Mutating a minibinder against ribosomal protein bL20

Our target was the large ribosomal subunit protein bL20 from Desulfovibrio desulfuricans.

The target sequence: MRVKRGLSGHRRHKKYLTAAKGFRGGRSRLYRTAREAVERSLQYAYVGRKLRKRDFRTLWILRINAGARLSGLSYSRFMHGLKLAGIELNRKVLADLAVYKKDDFAKIVDMAKAALGK

The starting minibinder: GEEEAIAKIKAIGDQLMAELKELFKDADLDDEEEEERVIAIMDAFVDRAIAEMHQVIEDYYASQ

This is the structural model for those sequences.
């Protein structure tokens, strides 16, 4: 957010982007709490003792979504952006990056954002 | 105050977690059409939760 709003449009545009893209900035305790609550909900939405093949797919989707939402993209927009960018990484690899290689994942999210038209 | 707003945000997150758990509990992700439907519902749940949290934050700052 700019230090001072100038002309019309910026406030409405920022609200729209924030609602669509998560909690950018994280400058206050409230925004940080919201970001962490969404992340936790996605990361812990699946609880199972034995994982079948389709249970792994659920886990991968939730892990990818948590990582994408940290950067302000929904799962659907992230995957669409990857398709537009020609990136053909499977969900297992993406999920592993989202959890274990967060810096690499953030770079992939940036590539998806660029492909979505910025 | 701020502690009340934080509690509301956490409650929205707990609701989102419960909704996501229920959504994926019965999902058949081997069915491509069902997977597409489930992903759309998941993103709608997250979008709604984010909007509710923004409303809580805006209400807090309006009350300052």
């Amino acid at each position: 957010m700019r230090v001072k709003r100038g002309l019309s449009g910026h406030r409405r545009h920022k609200k729209y982007l924030t609602a669509a893209k998560g909690f950018r900035g994280g400058r206050s305790r409230l925004y940080r709490t919201a970001r962490e609550a969404v992340e936790r909900s996605l990361q812990y939405a699946y609880v199972g003792r034995k994982l079948r093949k389709r249970d792994f797919r659920t886990l991968w989707i939730l892990r990818i979504n948590a990582g994408a939402r940290l950067s302000g993209l929904s799962y659907s927009r992230f995957m669409h952006g990857l398709k537009l960018a020609g990136i053909e990484l499977n969900r297992k690899v993406l999920a592993d990056l989202a959890v274990y290689k967060k810096d690499d994942f953030a770079k992939i999210v940036d590539m998806a954002k660029a492909a979505l038209g910025k | 105050g701020e502690e009340e707003a934080i509690a509301k945000i956490k409650a929205i997150g707990d609701q989102l977690m419960a909704e996501l758990k229920e959504l994926f509990k019965d999902a058949d992700l081997d069915d491509e059409e069902e997977e597409e439907r489930v992903i759309a519902i998941m993103d709608a749940f997250v979008d709604r939760a984010i909007a509710e949290m923004h409303q809580v934050i805006e209400d807090y700052y309006a009350s300052q």

Every structure and binding outcome described here was predicted by computation, and none was measured.

We began with L20→I + L29→F, a variant predicted to be about as good a binder as the starting design. The binder's L20, in helix 1, had rested against target L42 and A45, while its loop residue L29 lay against target R57 and T58. Both replacements stayed hydrophobic, but the variant could not be placed reliably, so its contacts were unknown. The start remained our working design.

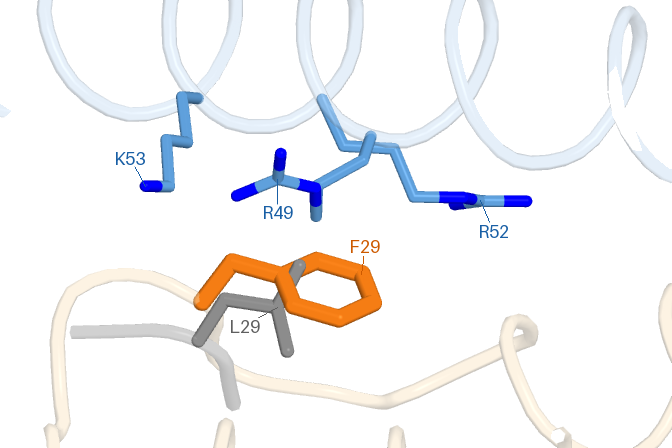
L29→F near target R49, R52 and K53, with the old binder overlaid on the new pose, the old side chain gray, the new one orange and target residues blue. Only one of the repeated predictions is pictured each time, with dashes for its possible hydrogen bonds; only those that persist from model to model count as bonds in the text.

After M17→Y + K21→V, the binder likely bound as before. In helix 1, M17 had touched target R40, S41 and Y44, and binder K21 had touched target A45. Trading two flexible chains for a ring and a short branched one brought no apparent benefit, and the pose was too uncertain to interpret. Neither mutation was kept.

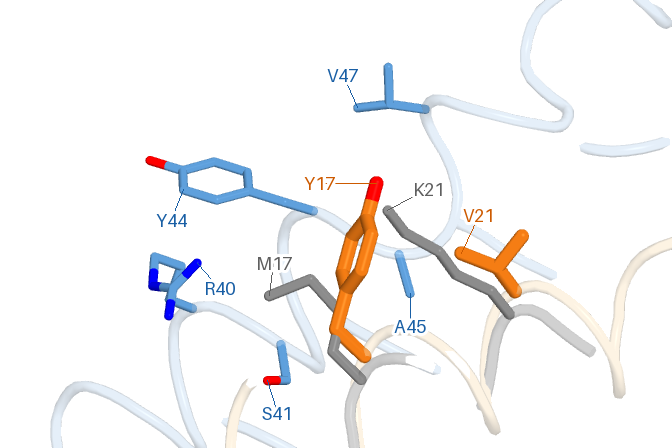
M17→Y + K21→V beside target R40, S41, Y44 and A45.

With K21→Y + I50→Y + H54→V, the binder probably ranked below the working design in predicted binding. I50 and H54, in binder helix 2, had both leaned on target F23. Reshaping both may have spoiled the fit around that ring, though there was no dependable pose to confirm it.

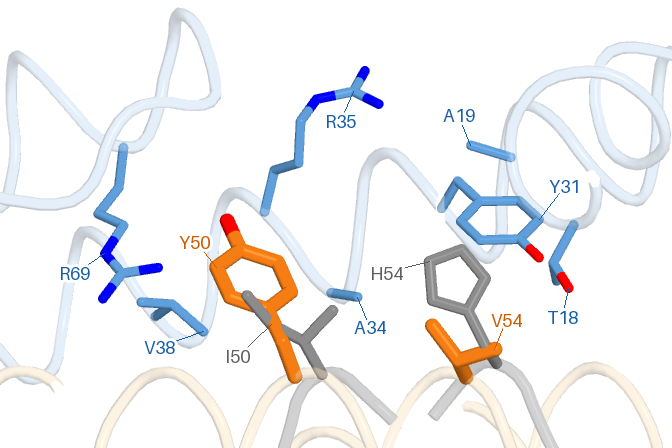
I50→Y + H54→V with target A19, Y31, V38 and R69.

M17→Q + L29→D in the binder probably weakened predicted binding. Both mutations made a hydrophobic contact residue polar. You might expect an aspartate in the loop to pair with target R57, but it would also give up leucine's packing against target R57 and T58. No clear pose emerged, and the working design stood.

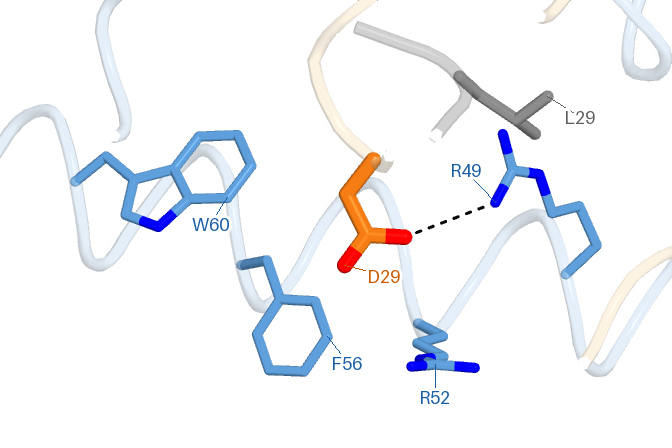
L29→D near target R49, R52, F56 and W60, with the old binder overlaid on the new pose.

The K21→R + V46→D variant was predicted to be a better binder than the working design. In helix 2, V46 had simply rested against target R69. D46 kept that contact and added a salt bridge to it, plus a hydrogen bond to target N65, so a carboxylate seemed to suit this polar, basic patch. Binder R21 gained a hydrogen bond to the backbone of target Y44, although it sat near the like charge of target R49. Either mutation could have helped, and both were carried forward.

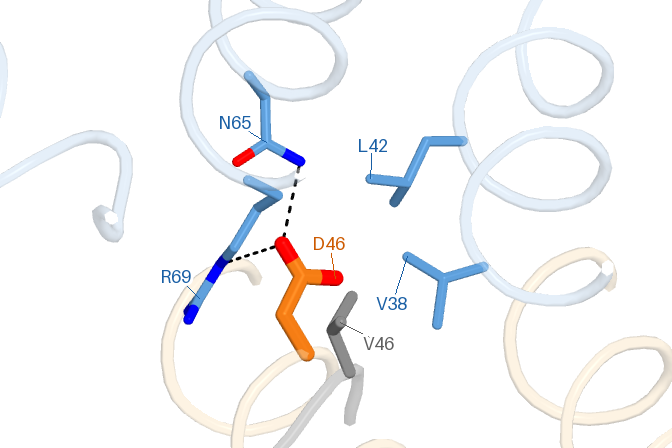
V46→D among target V38, L42, N65 and R69.

After I6→E + M53→W, the binder likely bound about as tightly as before. In helix 1, E6 replaced packing against target R29 with a salt bridge. In helix 2, W53 reached target A37 as well as A34 and V38. Elsewhere, binder L16, M17 and L20 each lost some packing, which may have offset the gains. The pair was set aside.

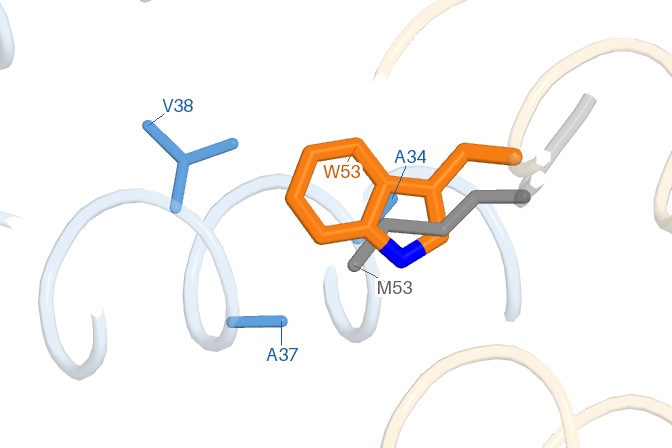
M53→W beside target A34, A37 and V38.

With M17→Q + R21→K, the binder likely ranked alongside the working design, which stayed in place. Binder Q17 touched target S41 and Y44 just as methionine had, while K21 gave up arginine's hydrogen bond to the target backbone but also avoided target R49. Neither the methionine nor that bond appeared essential.

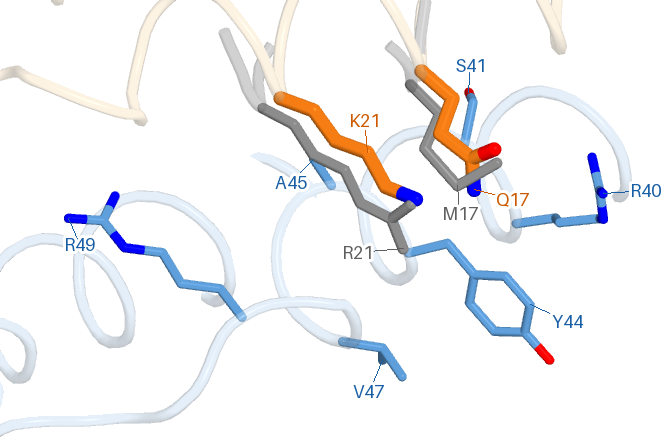
M17→Q + R21→K with target S41, Y44, A45 and R49.

L20→R + D46→W + I50→K greatly weakened predicted binding. These mutations removed the binder's carboxylate from target N65 and R69, and put positive charges at two hydrophobic positions, one beside target A45 and one just within reach of target V38 and R69. Repulsion from this basic target was a plausible cause, but the model gave no trustworthy pose.

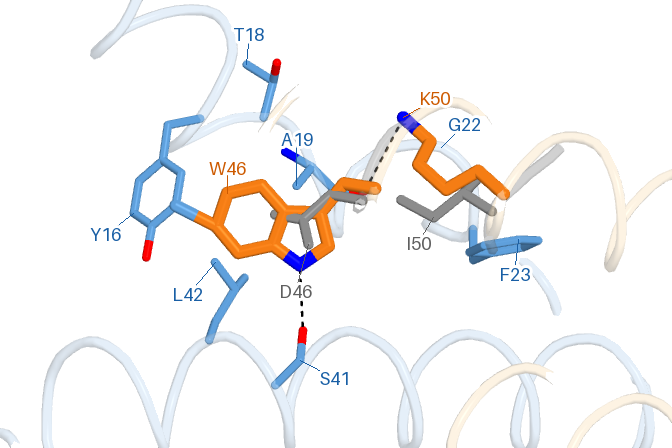
D46→W + I50→K near target Y16, F23, S41 and L42, with the old binder overlaid on the new pose.

The I6→E + M17→A + F45→L variant came out as a better predicted binder than the working design. Binder E6 kept isoleucine's packing against target R29 and L30, and added a salt bridge to R29 and a hydrogen bond to target T33. Glutamate can do both jobs, packing with its stem and pairing with its tip. The small A17 still touched target S41 but no longer Y44, and binder position 45 made no consistent contact before or after. E6 offered the most visible explanation, but it had also appeared in a neutral variant, so the credit stayed shared. All three mutations entered the working design.

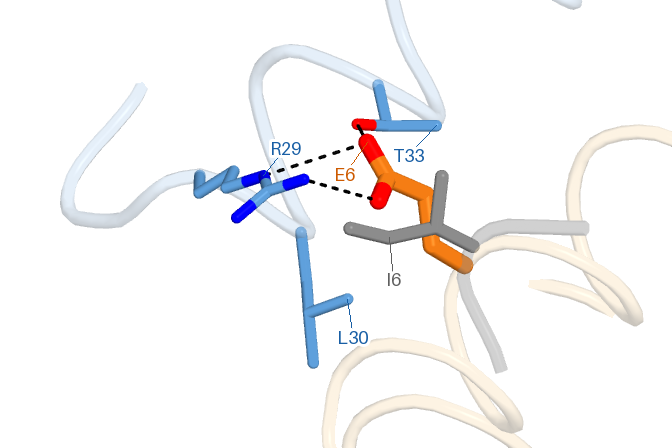
I6→E beside target R29, L30 and T33.

After E6→Y + D46→E + D47→E, the binder likely bound far more loosely. Binder Y6 hydrogen-bonded to target R29 but lost the salt bridge, along with the hydrogen bond to target T33. Nearby, binder E2, I9 and K10 lost packing too. The two longer acids in helix 2 still paired with target R69, so the visible damage lay in helix 1, though their extra length may also have cost something.

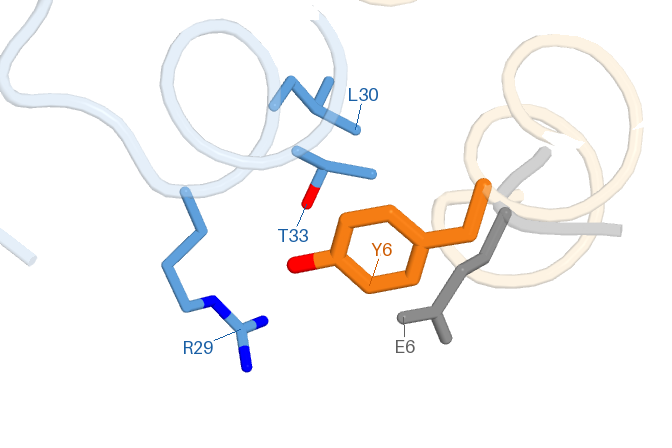
E6→Y beside target R29, L30 and T33.

With L16→Y + D46→Y, the binder likely ranked below the working design. In helix 1, Y16 touched target S41 and L42, as leucine had. Binder Y46 spread over target V38, L42 and R69, but gave up the salt bridge to R69 and the hydrogen bond to target N65. Extra packing seemed a poor exchange for those polar contacts.

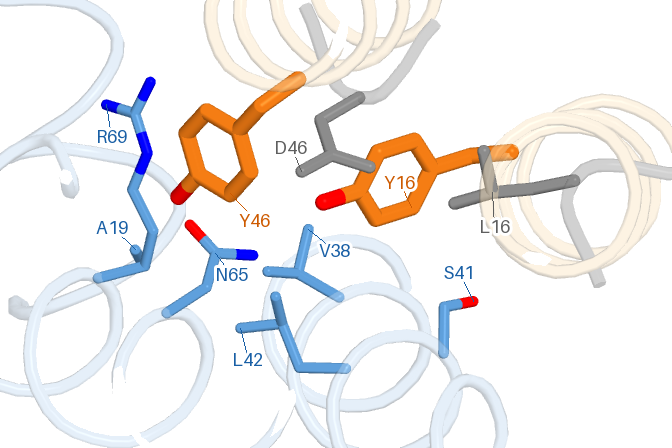
L16→Y + D46→Y with target V38, S41, L42, N65 and R69.

K8→E + M53→W strengthened predicted binding, and both mutations were carried forward. Binder W53 kept methionine's contacts with target F23 and V38 and exchanged target A34 for A37, laying a broad ring on a hydrophobic patch. Position 8, in helix 1, had no lasting contact with the target in either form, but reversing its charge may have improved long-range attraction to so basic a partner. Since W53 had earlier been part of a neutral pair, we could not credit it alone.

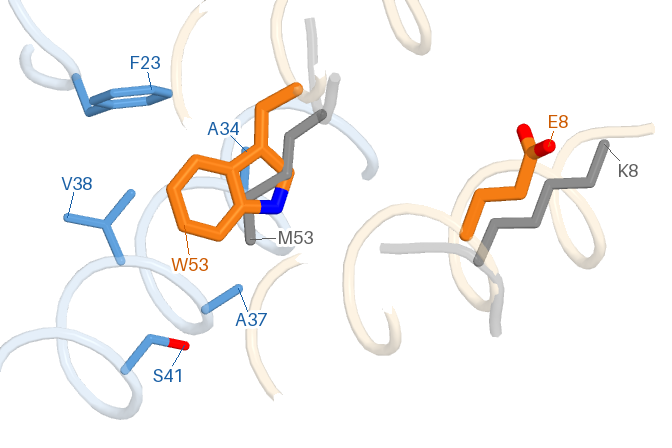
K8→E + M53→W with target F23, A34, A37 and V38.

The D46→T + W53→M variant was predicted to be a slightly worse binder than the working design. Binder T46 lost the salt bridge but still touched target R69 and hydrogen-bonded to target N65. Binder M53 covered target A34, A37 and V38 without reaching F23. The loss may have been mild because both replacements preserved part of the original chemistry.

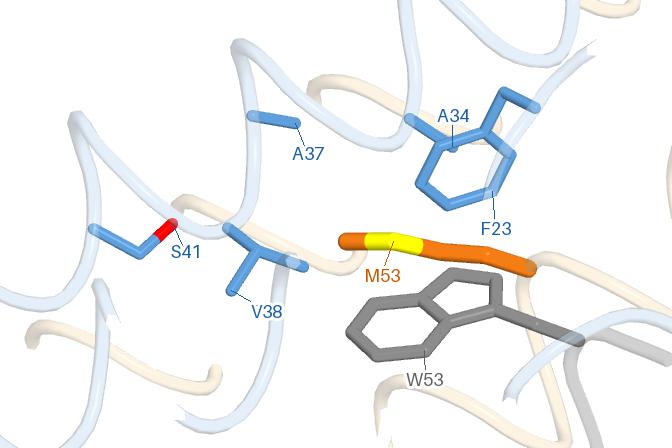
W53→M with target F23, A34, A37 and V38.

After G13→S + D43→F, the binder likely bound much more weakly. The backbone of G13, in helix 1, had hydrogen-bonded to target S41, a close approach that a side chain might crowd. D43, in helix 2, had bonded to target S76 and the backbone of target Y75, which a phenyl ring cannot do. Either change could have mattered, and the new pose was unresolved.

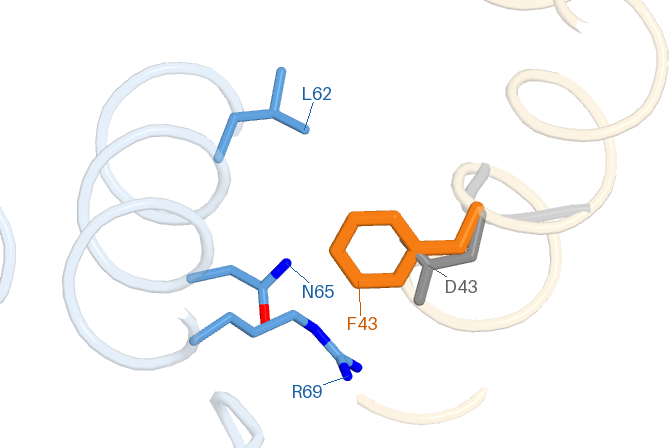
D43→F near target L62, N65 and R69, with the old binder overlaid on the new pose.

With G13→Y + D43→L + Y61→Q, the binder likely ranked far below the working design. It settled into a different pose, with Y13 against target Y31, A34 and V38, and L43 against target I61, N65 and Y75. Near the end of helix 2, Q61 only grazed target R24, where tyrosine had bonded to target S28. The new hydrophobic contacts apparently could not replace the original hydrogen-bonded arrangement.

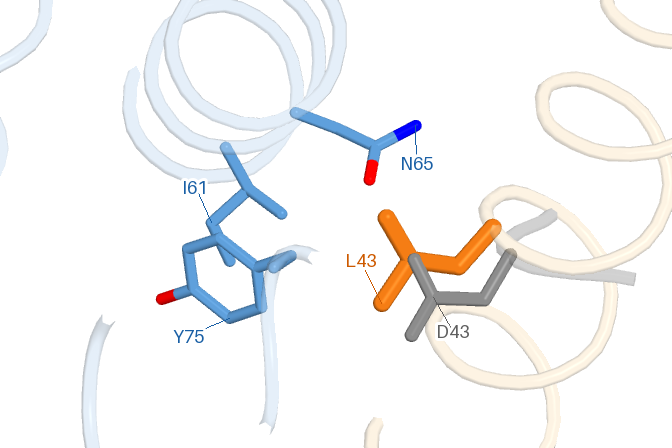
D43→L near target I61, N65 and Y75, with the old binder overlaid on the new pose.

E35→D + D43→H + H54→M, all in helix 2, sharply weakened predicted binding. Binder E35 had bridged target R57 and R91, and a shorter acid might not reach them. Binder D43 again lost its carboxylate, whereas H54 had only brushed target A19 and F23. The changes to the acids were the likelier causes, though no reliable pose was available to check.

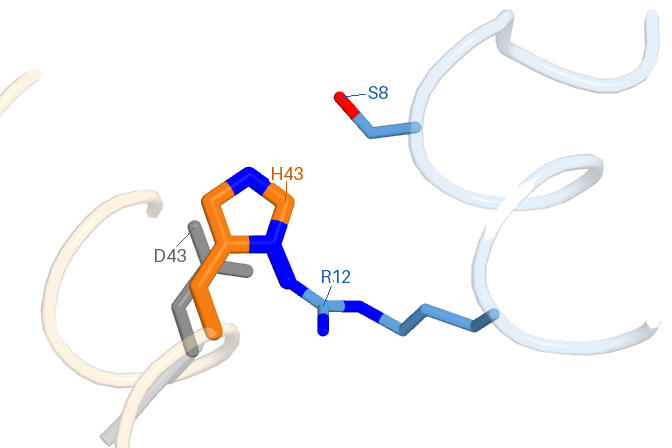
D43→H near target S8 and R12, with the old binder overlaid on the new pose.

The M42→T + Y61→Q variant was computed to be a far worse binder than the working design. M42, in helix 2, had nestled against target I61, N65 and Y75, and threonine was probably too short and polar to fill that space. The binder also lost the tyrosine that bonded to target S28. Its placement was uncertain, and the two effects could not be separated.

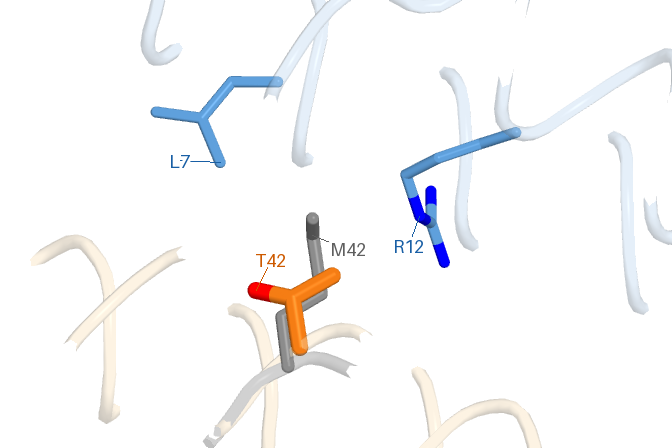
M42→T near target L7 and R12, with the old binder overlaid on the new pose.

After D46→Y + H54→Q, the binder likely held on far more loosely. Binder Y46 lay against target N65 and R69 and found a hydrogen bond to target S41, while Q54 touched target T18. But aspartate's polar contacts were gone, as was the distant salt bridge from binder E2 to target R29. That suggested the mutations had disturbed the fit well beyond their own neighborhood.

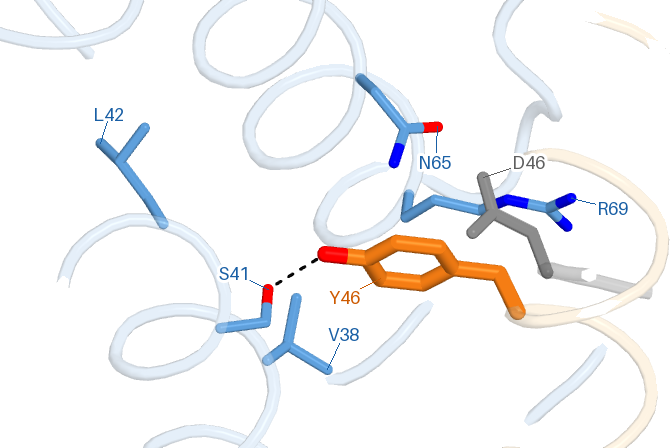
D46→Y among target V38, S41, L42, N65 and R69.

The best design overall therefore carried I6→E + K8→E + M17→A + K21→R + F45→L + V46→D + M53→W. It was predicted to bind far better than the start, with moderate confidence in the modelled interface.

Its sequence: GEEEAEAEIKAIGDQLAAELRELFKDADLDDEEEEERVIAIMDALDDRAIAEWHQVIEDYYASQ

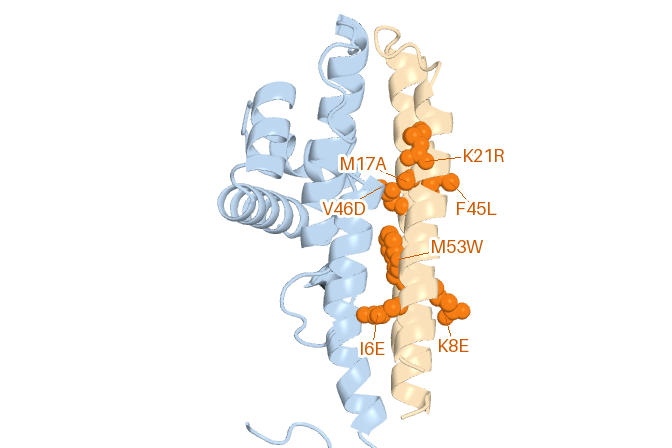
The whole final complex, with the target pale blue, the binder pale orange and side chains that differ from the start as orange spheres.

So what did this target want from a binder? The predictions favored acids facing its arginines: binder E2 and E6 at target R29, E35 at target R57 and R91, and D46 and D47 at target R69. At binder position 46 they favored a short acid that could also bond to target N65, and at position 43 an aspartate for target S76 and the Y75 backbone.

Between those polar anchors, the favored design used hydrophobic side chains. Binder I9, I57 and Y60 covered target L30, L16 and L20 met target L42, F24 and M42 met target I61, and W53 lay on target F23, A37 and V38. Small residues at binder positions 13 and 17 faced target S41, and binder Y61 bonded to target S28.

The predictions argued against bulky rings at binder position 46, replacing D43, shortening M42, and positive charges at positions 20 and 50. Each warning came from mutations made in combination, but together they favored keeping the salt bridges and hydrogen bonds intact and adding bulk only where the target offered a hydrophobic surface.